# Shaping a nanobody against a Flavobacteriales plasmid stabilization protein

A single phenylalanine, set on a helix among charged and polar neighbors, marks the site considered here on a plasmid stabilization protein from Flavobacteriales.

Target sequence: MKREVVITPRAKMEVEEIFNYLETKWNNEVKRKFSNKINSTIQLIVENPELFPISSINKKIRKVVISKQTSLFYHYNIKHIVIVSVFDTRQNPNKLKDLK

Starting nanobody: DVQLVESGGGLVQPGGSLRLSCAASGFTFSDYAMGWFRQAPGKEREFIGAILWFGFFPFYAVSEWGRFTISRDNSKNTLYLQMNSLRPEDTAVYYCAANNGGSISGPDAYDYWGQGTLVTVSS

Predicted structure:
């Protein structure tokens, strides 16, 4: 049974902020490449949710490096893969303590 | 008020192609993930794929790799499904749906639904 992919309100907001930045400071091609990386990463997680390492923040949350400045955080169960944050790793790591 | 209206369904021979459209109104189209689903007679509604609000690359159910292409045109508030190499088992009512968050592959997360367009693949 395929797990459903859930994007939390926090993760959606964070992606929108990144894309607004990329649109404003760069161009649509940079935005497109980042979108491709997020989509391909989610596809890999669907195929093998144990592929990426457990984060140092929470034993249930796994971390995937998307780019030098950005990481994707997720957890999963038998029914769902939950993308909980797409986060600029230079921000205060205490923001990650509330991840579900 | 929110409306999603599918069009482009019809009768097509095996191996043929068809392009479905979904015209959207009554909400900010660019804020929503858009999905395509289908339901064959006697079967549960099946996820085909979705294109997220940032709009560049769709996410597909694994079984549909290579034959179907989802795209969106935010300037026209329209979602598309290009279907190639059609087979009789693709016969179904095809639905578009809109999701402002949550599961992109689960139908329960989709807030708005079209009424569907019938695709029949038969010799």
């Amino acid at each position: 049974m395929k797990r459903e992919v859930v994007i939390t309100p926090r993760a959606k907001m964070e992606v929108e902020e990144i894309f607004n930045y990329l649109e404003t400071k760069w161009n649509n091609e940079v935005k497109r490449k980042f979108s491709n990386k997020i989509n391909s990463t989610i596809q890999l997680i669907v195929e093998n949710p144990e592929l990426f390492p457990i984060s140092s923040i929470n034993k249930k949350i796994r971390k995937v490096v998307i780019s030098k400045q950005t990481s994707l955080f997720y957890h999963y169960n038998i029914k769902h893969i939950v993308i909980v944050s797409v986060f600029d790793t230079r921000q205060n790591p205490n923001k990650l303590k509330d991840l579900k | 008020d929110v409306q999603l209206v599918e069009s482009g369904g019809g009768l097509v021979q095996p191996g043929g192609s068809l392009r479905l459209s979904c015209a959207a109104s009554g909400f900010t189209f660019s804020d929503y993930a858009m999905g395509w689903f289908r339901q064959a007679p006697g079967k549960e509604r099946e996820f085909i794929g979705a294109i997220l609000w940032f709009g560049f690359f769709p996410f597909y159910a694994v079984s549909e790799w290579g034959r179907f292409t989802i795209s969106r045109d935010n300037s026209k508030n329209t979602l598309y499904l290009q279907m190639n190499s059609l087979r009789p088992e693709d016969t179904a009512v095809y639905y578009c749906a809109a999701n402002n968050g949550g599961s992109i592959s689960g139908p329960d997360a989709y807030d708005y639904w079209g009424q569907g367009t019938l695709v029949t693949v038969s010799s």

That phenylalanine is target F19, and the site includes both helix and strand. Residues are numbered sequentially along each chain, without an antibody numbering scheme, and CDR2 and CDR3 are the nanobody's second and third antigen-binding loops. Each trial is compared with the parent sequence, meaning the best design at that point. All structures and binding effects are computed, and none has been tested by experiment.

Trial 1. The CDR2 mutation F56Y scores about level with the parent sequence, here the starting nanobody. Tyrosine adds a hydroxyl to the aromatic ring, but neither design can be placed reliably on the target, so there are no contacts to interpret. F56 stays.

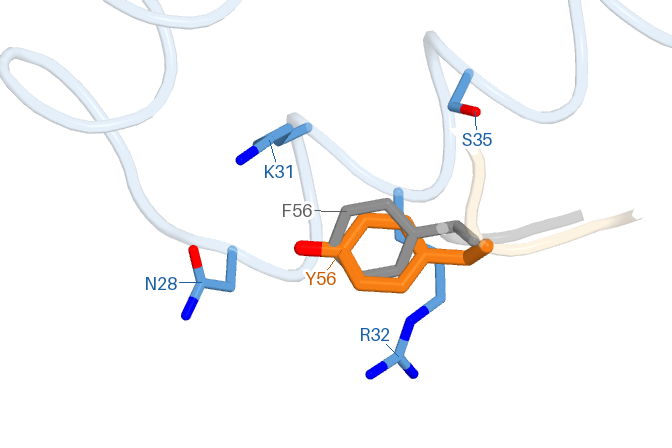
F56Y is shown with the old side chain in gray, the new one in orange, and target N28, K31, R32 and S35 in blue. Throughout, dashed lines are the polar contacts of just the one model drawn; the text follows the consensus of the predictions, so the two can differ.

Trial 2. In CDR3, S105R is predicted to bind worse. A small hydroxyl side chain becomes long and positively charged. With the binding arrangement uncertain both before and after, the structures cannot explain the decline, and the mutation is dropped.

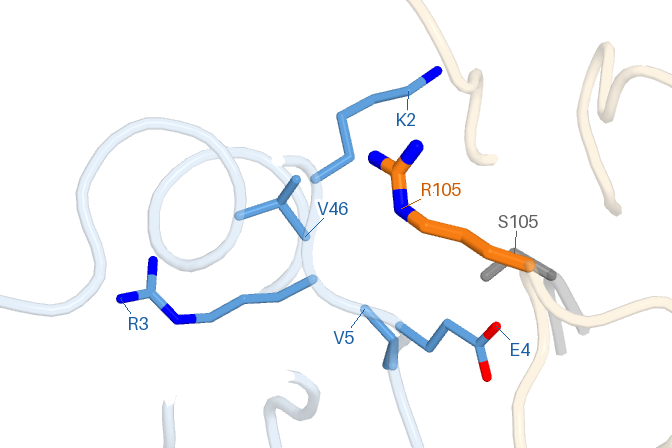
S105R is shown with target K2, R3, E4 and V5.

Trial 3. Together, G102A and S103N in CDR3 score above the parent sequence. A well-defined complex now appears. Binder A102 forms a backbone-to-backbone hydrogen bond with target I7, while binder N103 hydrogen-bonds to target E4 and rests against V6. Replacing flexible glycine may help the loop lie along this target strand, and the asparagine amide suits a glutamate partner, though the two contributions cannot be separated. Both mutations are carried forward.

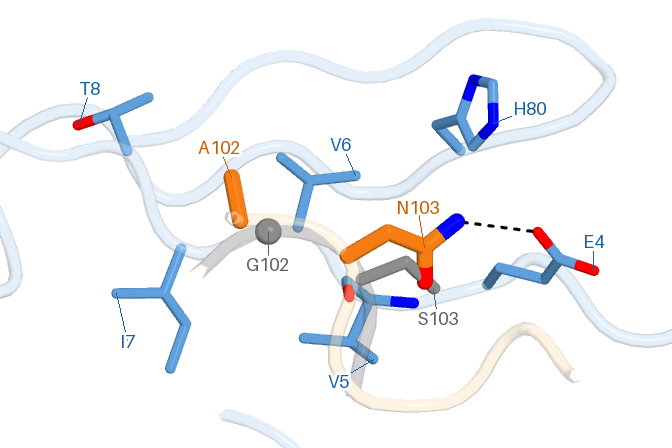
G102A and S103N appear with target E4, V5, V6 and I7.

Trial 4. Combining L52W in CDR2 with G106V in CDR3 is predicted to be severely damaging. In the parent sequence, L52 only grazes target I7, and G106 only grazes target E4. The variant has no dependable placement at all. Either larger side chain might be hard to accommodate, or the loop may need glycine's freedom at 106. Neither mutation is kept.

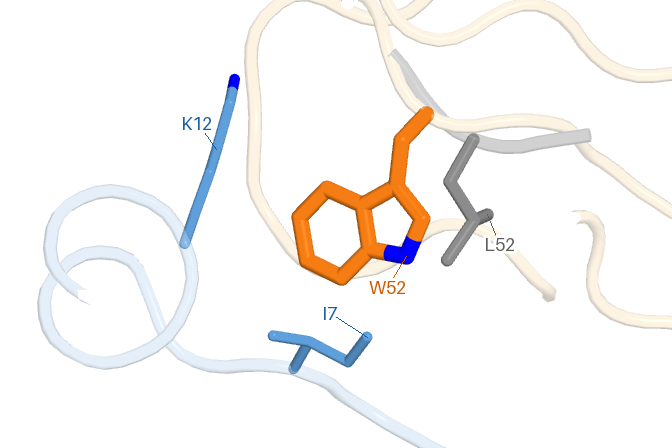
L52W is shown with target I7 and K12.

Trial 5. A variant carrying F57H in CDR2 and S105D in CDR3 scores far below the parent sequence. Binder F57 lies against target K31, R32 and S35, and binder S105 hydrogen-bonds to the backbone of target V5. After mutation, the complex is no longer well defined. Histidine is more polar than phenylalanine, and charged aspartate cannot donate a hydrogen bond as serine does, so either could be responsible. The pair is discarded.

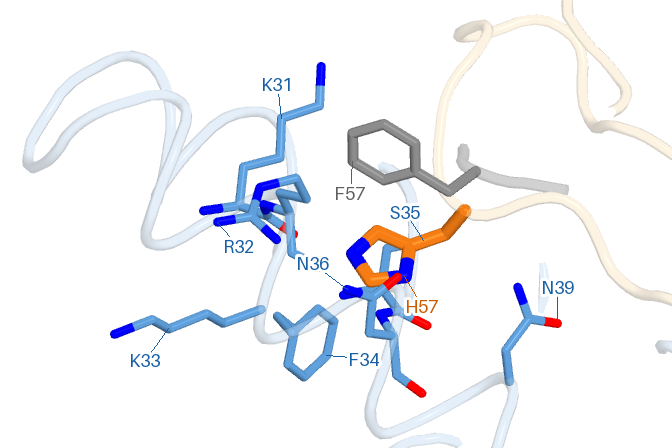
F57H, with the variant overlaid on the earlier design's pose, appears with target K31, R32, S35 and N39.

Trial 6. With L52F and F54S, both in CDR2, the nanobody is predicted to bind far better. Where leucine only brushes target I7, F52 packs against I7, K12, V15 and E16, spanning strand and helix. Binder F54 has no consistent partner, whereas S54 hydrogen-bonds to target E16. Nearby, binder F56 gains contact with target N20, and binder F57 with target V15 and I38, suggesting that the whole loop seats more closely. The two mutations enter the parent sequence together.

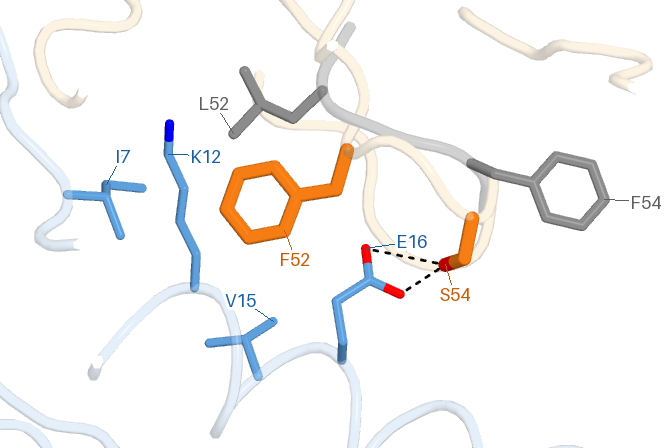
L52F and F54S are shown with target I7, K12, V15 and E16.

Trial 7. On its own, F52I is predicted to be damaging. Isoleucine retains only a faint touch on target I7. The loss spreads along CDR2, as S54 gives up its hydrogen bond to target E16 and F56 its packing against target N20 and E23. Hydrophobicity alone seems insufficient here, and the reach and flat shape of the phenyl ring probably help position its neighbors. F52 is retained.

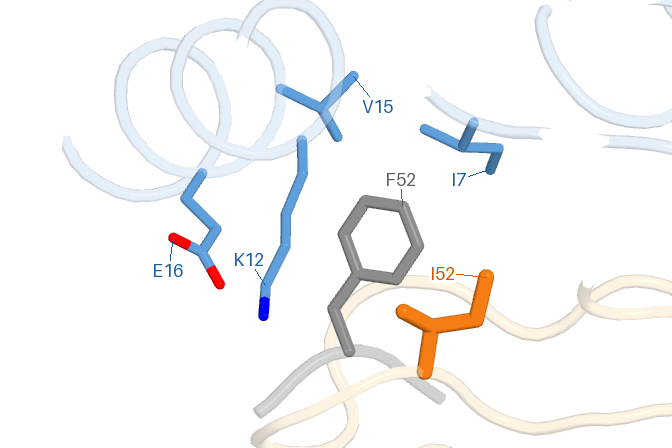
F52I appears with target I7, K12, V15 and E16.

Trial 8. The mutation S54N scores below the parent sequence. Asparagine still touches target E16 but does not reproduce serine's hydrogen bond, and binder F52 also loses contact with that glutamate. Both side chains can donate hydrogen bonds, so the difference probably lies in geometry, with the short hydroxyl fitting more easily. S54 stays.

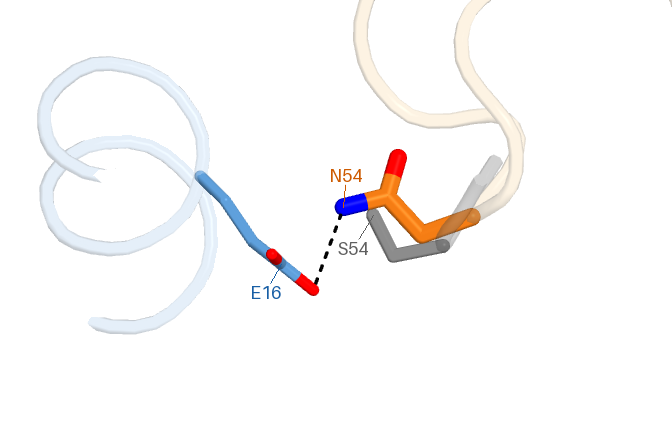
S54N is shown with target E16.

Trial 9. P58A, also in CDR2, is predicted to be advantageous. The backbone at this position hydrogen-bonds to target N39 with either residue, so the contacts do not explain the gain. Removing the proline ring may let the backbone relax. A58 joins the parent sequence.

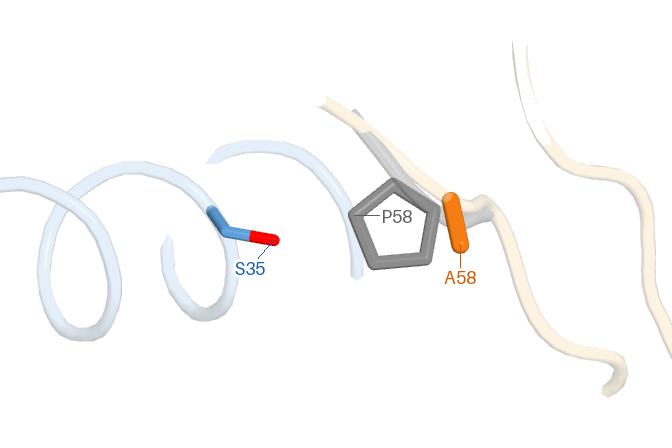
P58A is shown with target S35.

Trial 10. The CDR2 pair W53H and F57I is predicted to bind far worse. Binder W53 covers target K12, M13 and E16, of which histidine keeps only E16. At binder position 57, isoleucine still meets target V15, F19 and I38 but loses S35. Both replacements offer the helices less surface, although this trial cannot show which matters. The parent sequence is unchanged.

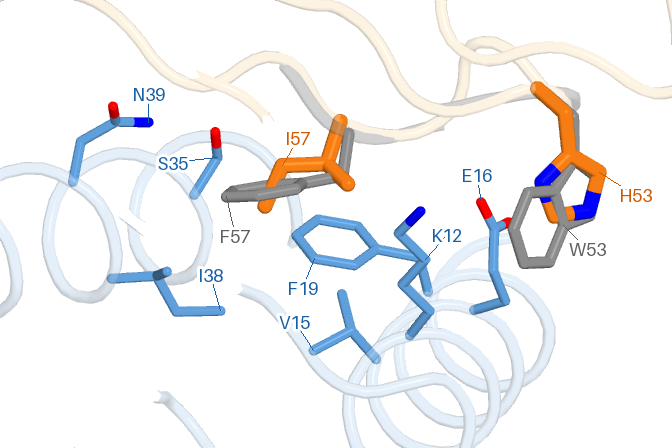
W53H and F57I appear with target K12, V15, E16, F19, S35 and I38.

Trial 11. Introducing F57Y in CDR2 with A102W in CDR3 gives a design that scores below the parent sequence. Y57 keeps the phenylalanine's contacts and adds packing and a hydrogen bond with target N39. W102 keeps the backbone bond to target I7 and adds packing against V6, T8 and P9. However, binder framework residue Y60 loses its backbone hydrogen bond to N39. The added bulk may disturb an existing fit, so more contact need not mean a better design. Both mutations are set aside.

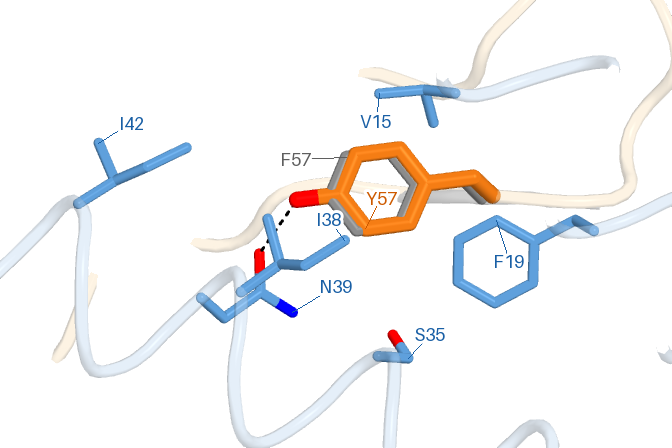
F57Y is shown with target V15, F19, S35, I38 and N39.

Trial 12. F56G in CDR2 is predicted to be tolerated, with about the same result as the parent sequence. The binder's ring lies against target F19, N20 and E23, whereas glycine only skims F19 and K31. That packing apparently contributes little, or added flexibility offsets its loss. With no clear gain, F56 remains.

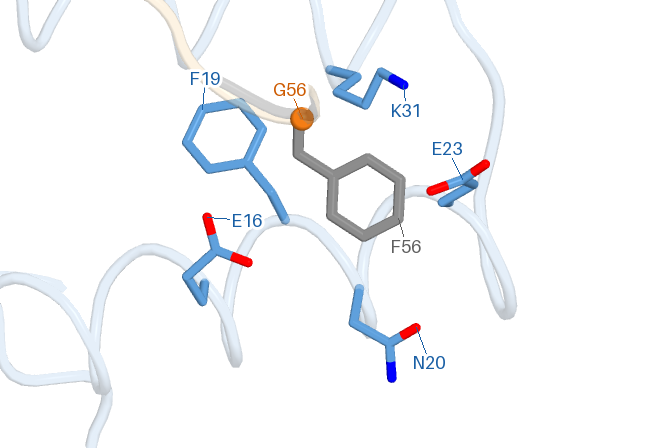
F56G appears with target F19, N20, E23 and K31.

Trial 13. Made together, F52R and W53H score far below the parent sequence. The original aromatic pair covers target I7, K12, M13, V15 and E16, and the variant cannot be placed with any certainty. A positive charge beside hydrophobic I7 and V15 and like-charged K12 is a plausible cause, but the histidine may contribute. Neither is adopted.

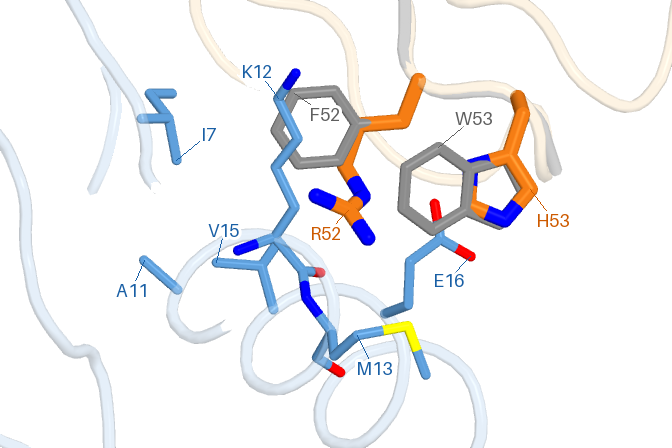
F52R and W53H, with the variant overlaid on the earlier design's pose, appear with target I7, K12, M13, V15 and E16.

Trial 14. The CDR3 mutation S105T scores about the same as the parent sequence. Threonine preserves the hydroxyl and the hydrogen bond to the backbone of target V5, and it adds packing against that valine. The extra contact brings no evident benefit, so S105 stays.

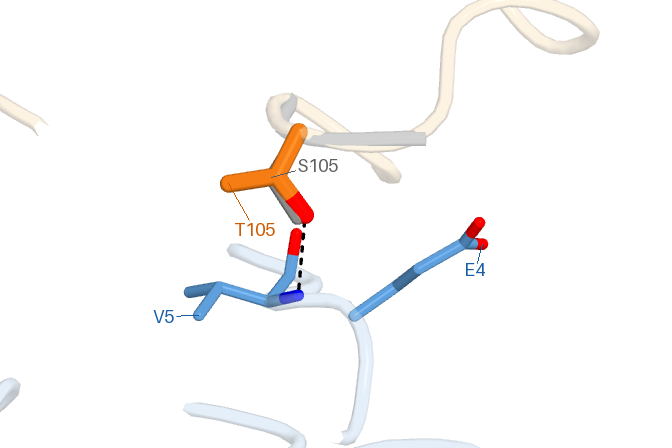
S105T is shown with target E4 and V5.

Trial 15. Pairing W53P with F56G leaves predicted binding essentially unchanged. The tryptophan's packing against target K12, M13 and E16 shrinks to a light touch on E16, and G56 again only skims target F19 and K31. Two large rings can thus be removed at little apparent cost. This hints that the decline in trial 10 comes from F57I or from histidine itself, more than from lost tryptophan packing. The parent sequence stands.

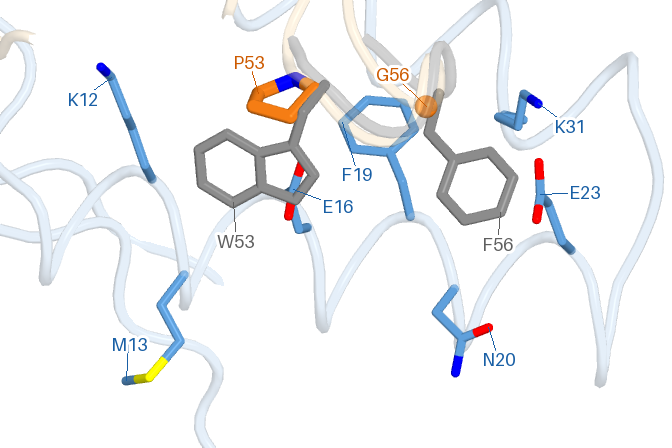
W53P and F56G appear with target K12, M13, E16, F19, N20 and E23.

Trial 16. F56G combined with S105T is predicted to be tolerated, without a clear gain. G56 gives up the ring's packing against target F19, N20 and E23, while T105 keeps the hydrogen bond to target V5 and leans on that residue. Binder S54 also gains a backbone hydrogen bond with target E16. These changes seem either minor or balanced, and neither mutation is carried forward.

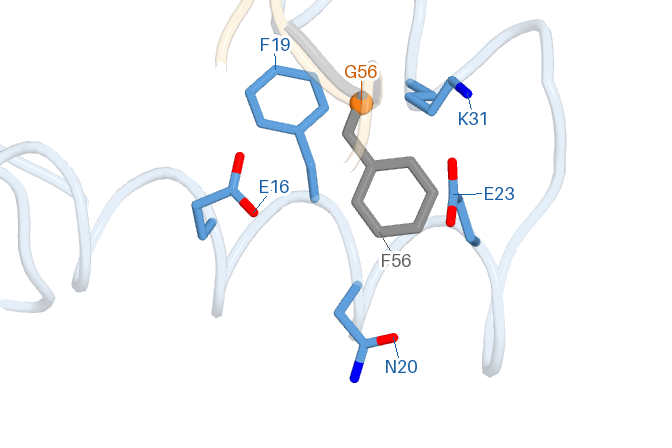
F56G is shown with target E16, F19, N20, E23 and K31.

Trial 17. A design with W53P and S105T scores roughly level with the parent sequence. P53 has only marginal contact with target E16 in place of the tryptophan's broad coverage, and T105 again bonds to and packs against target V5. Since S105T alone is neutral, the result supports the inference that the large ring at 53 is dispensable. The parent sequence is kept.

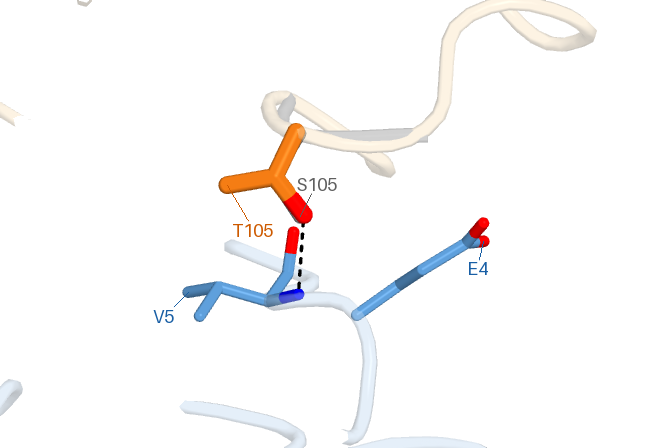
S105T appears with target E4 and V5.

Trial 18. I104Y in CDR3 is predicted to bind worse. Both residues pair their backbone with that of target V5 and touch I7, but tyrosine loses isoleucine's packing against V5. Binder G101 also loses its backbone hydrogen bond to target K12. A compact, branched side chain probably fits this face of the strand better than a long aromatic one, and I104 is retained.

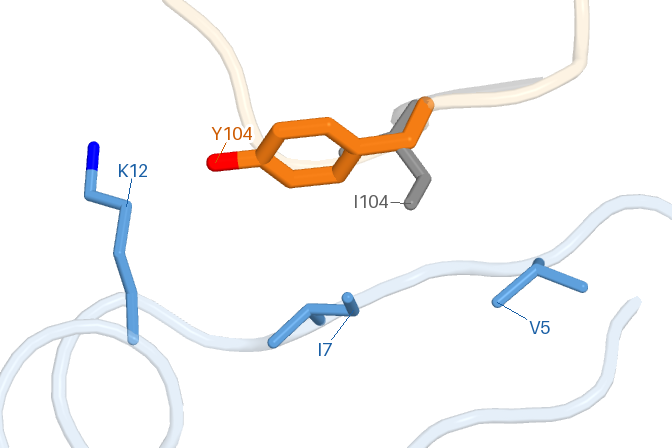
I104Y is shown with target V5, I7 and K12.

The best design overall comes from trial 9 and carries L52F, F54S, P58A, G102A and S103N. It scores far above the starting nanobody, and its interface is predicted with confidence.

Final sequence: DVQLVESGGGLVQPGGSLRLSCAASGFTFSDYAMGWFRQAPGKEREFIGAIFWSGFFAFYAVSEWGRFTISRDNSKNTLYLQMNSLRPEDTAVYYCAANNGANISGPDAYDYWGQGTLVTVSS

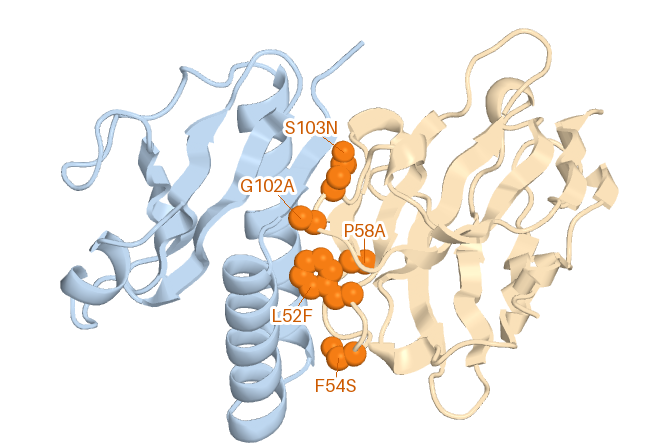
The final complex shows the target in pale blue and the binder in pale orange, with side chains that differ from the start as orange spheres.

The predictions favor a binder that engages the target's strand and helices together. Along the strand, binder A102 and I104 pair their backbones with target I7 and V5, binder N103 hydrogen-bonds to target E4, and the backbone of binder G101 reaches target K12 on the adjoining helix. The favored CDR3 has a small residue at 102, an amide at 103, a branched aliphatic side chain at 104, and serine or threonine at 105 to bond with the target's backbone.

Across the helices, the models favor phenylalanine at binder position 52 to bridge target I7 and V15, serine at 54 to bond with target E16, and alanine over proline at 58. Binder F57 lies against target V15, F19 and I38, and every variant replacing it scores lower, although each has a second mutation. The rings at binder positions 53 and 56 appear replaceable by proline and glycine, respectively. Binder F59, Y60 and W65 extend the interface over target N39, I42 and Q43, but their preferences are untested.

The predictions argue against isoleucine at 52, asparagine at 54 and tyrosine at 104, each of which also costs a neighbor a contact. With less certainty, because the evidence comes from paired mutations or poorly defined complexes, they disfavor tryptophan or arginine at 52, histidine at 53, added bulk at 102 or 106, and a charge of either sign at 105.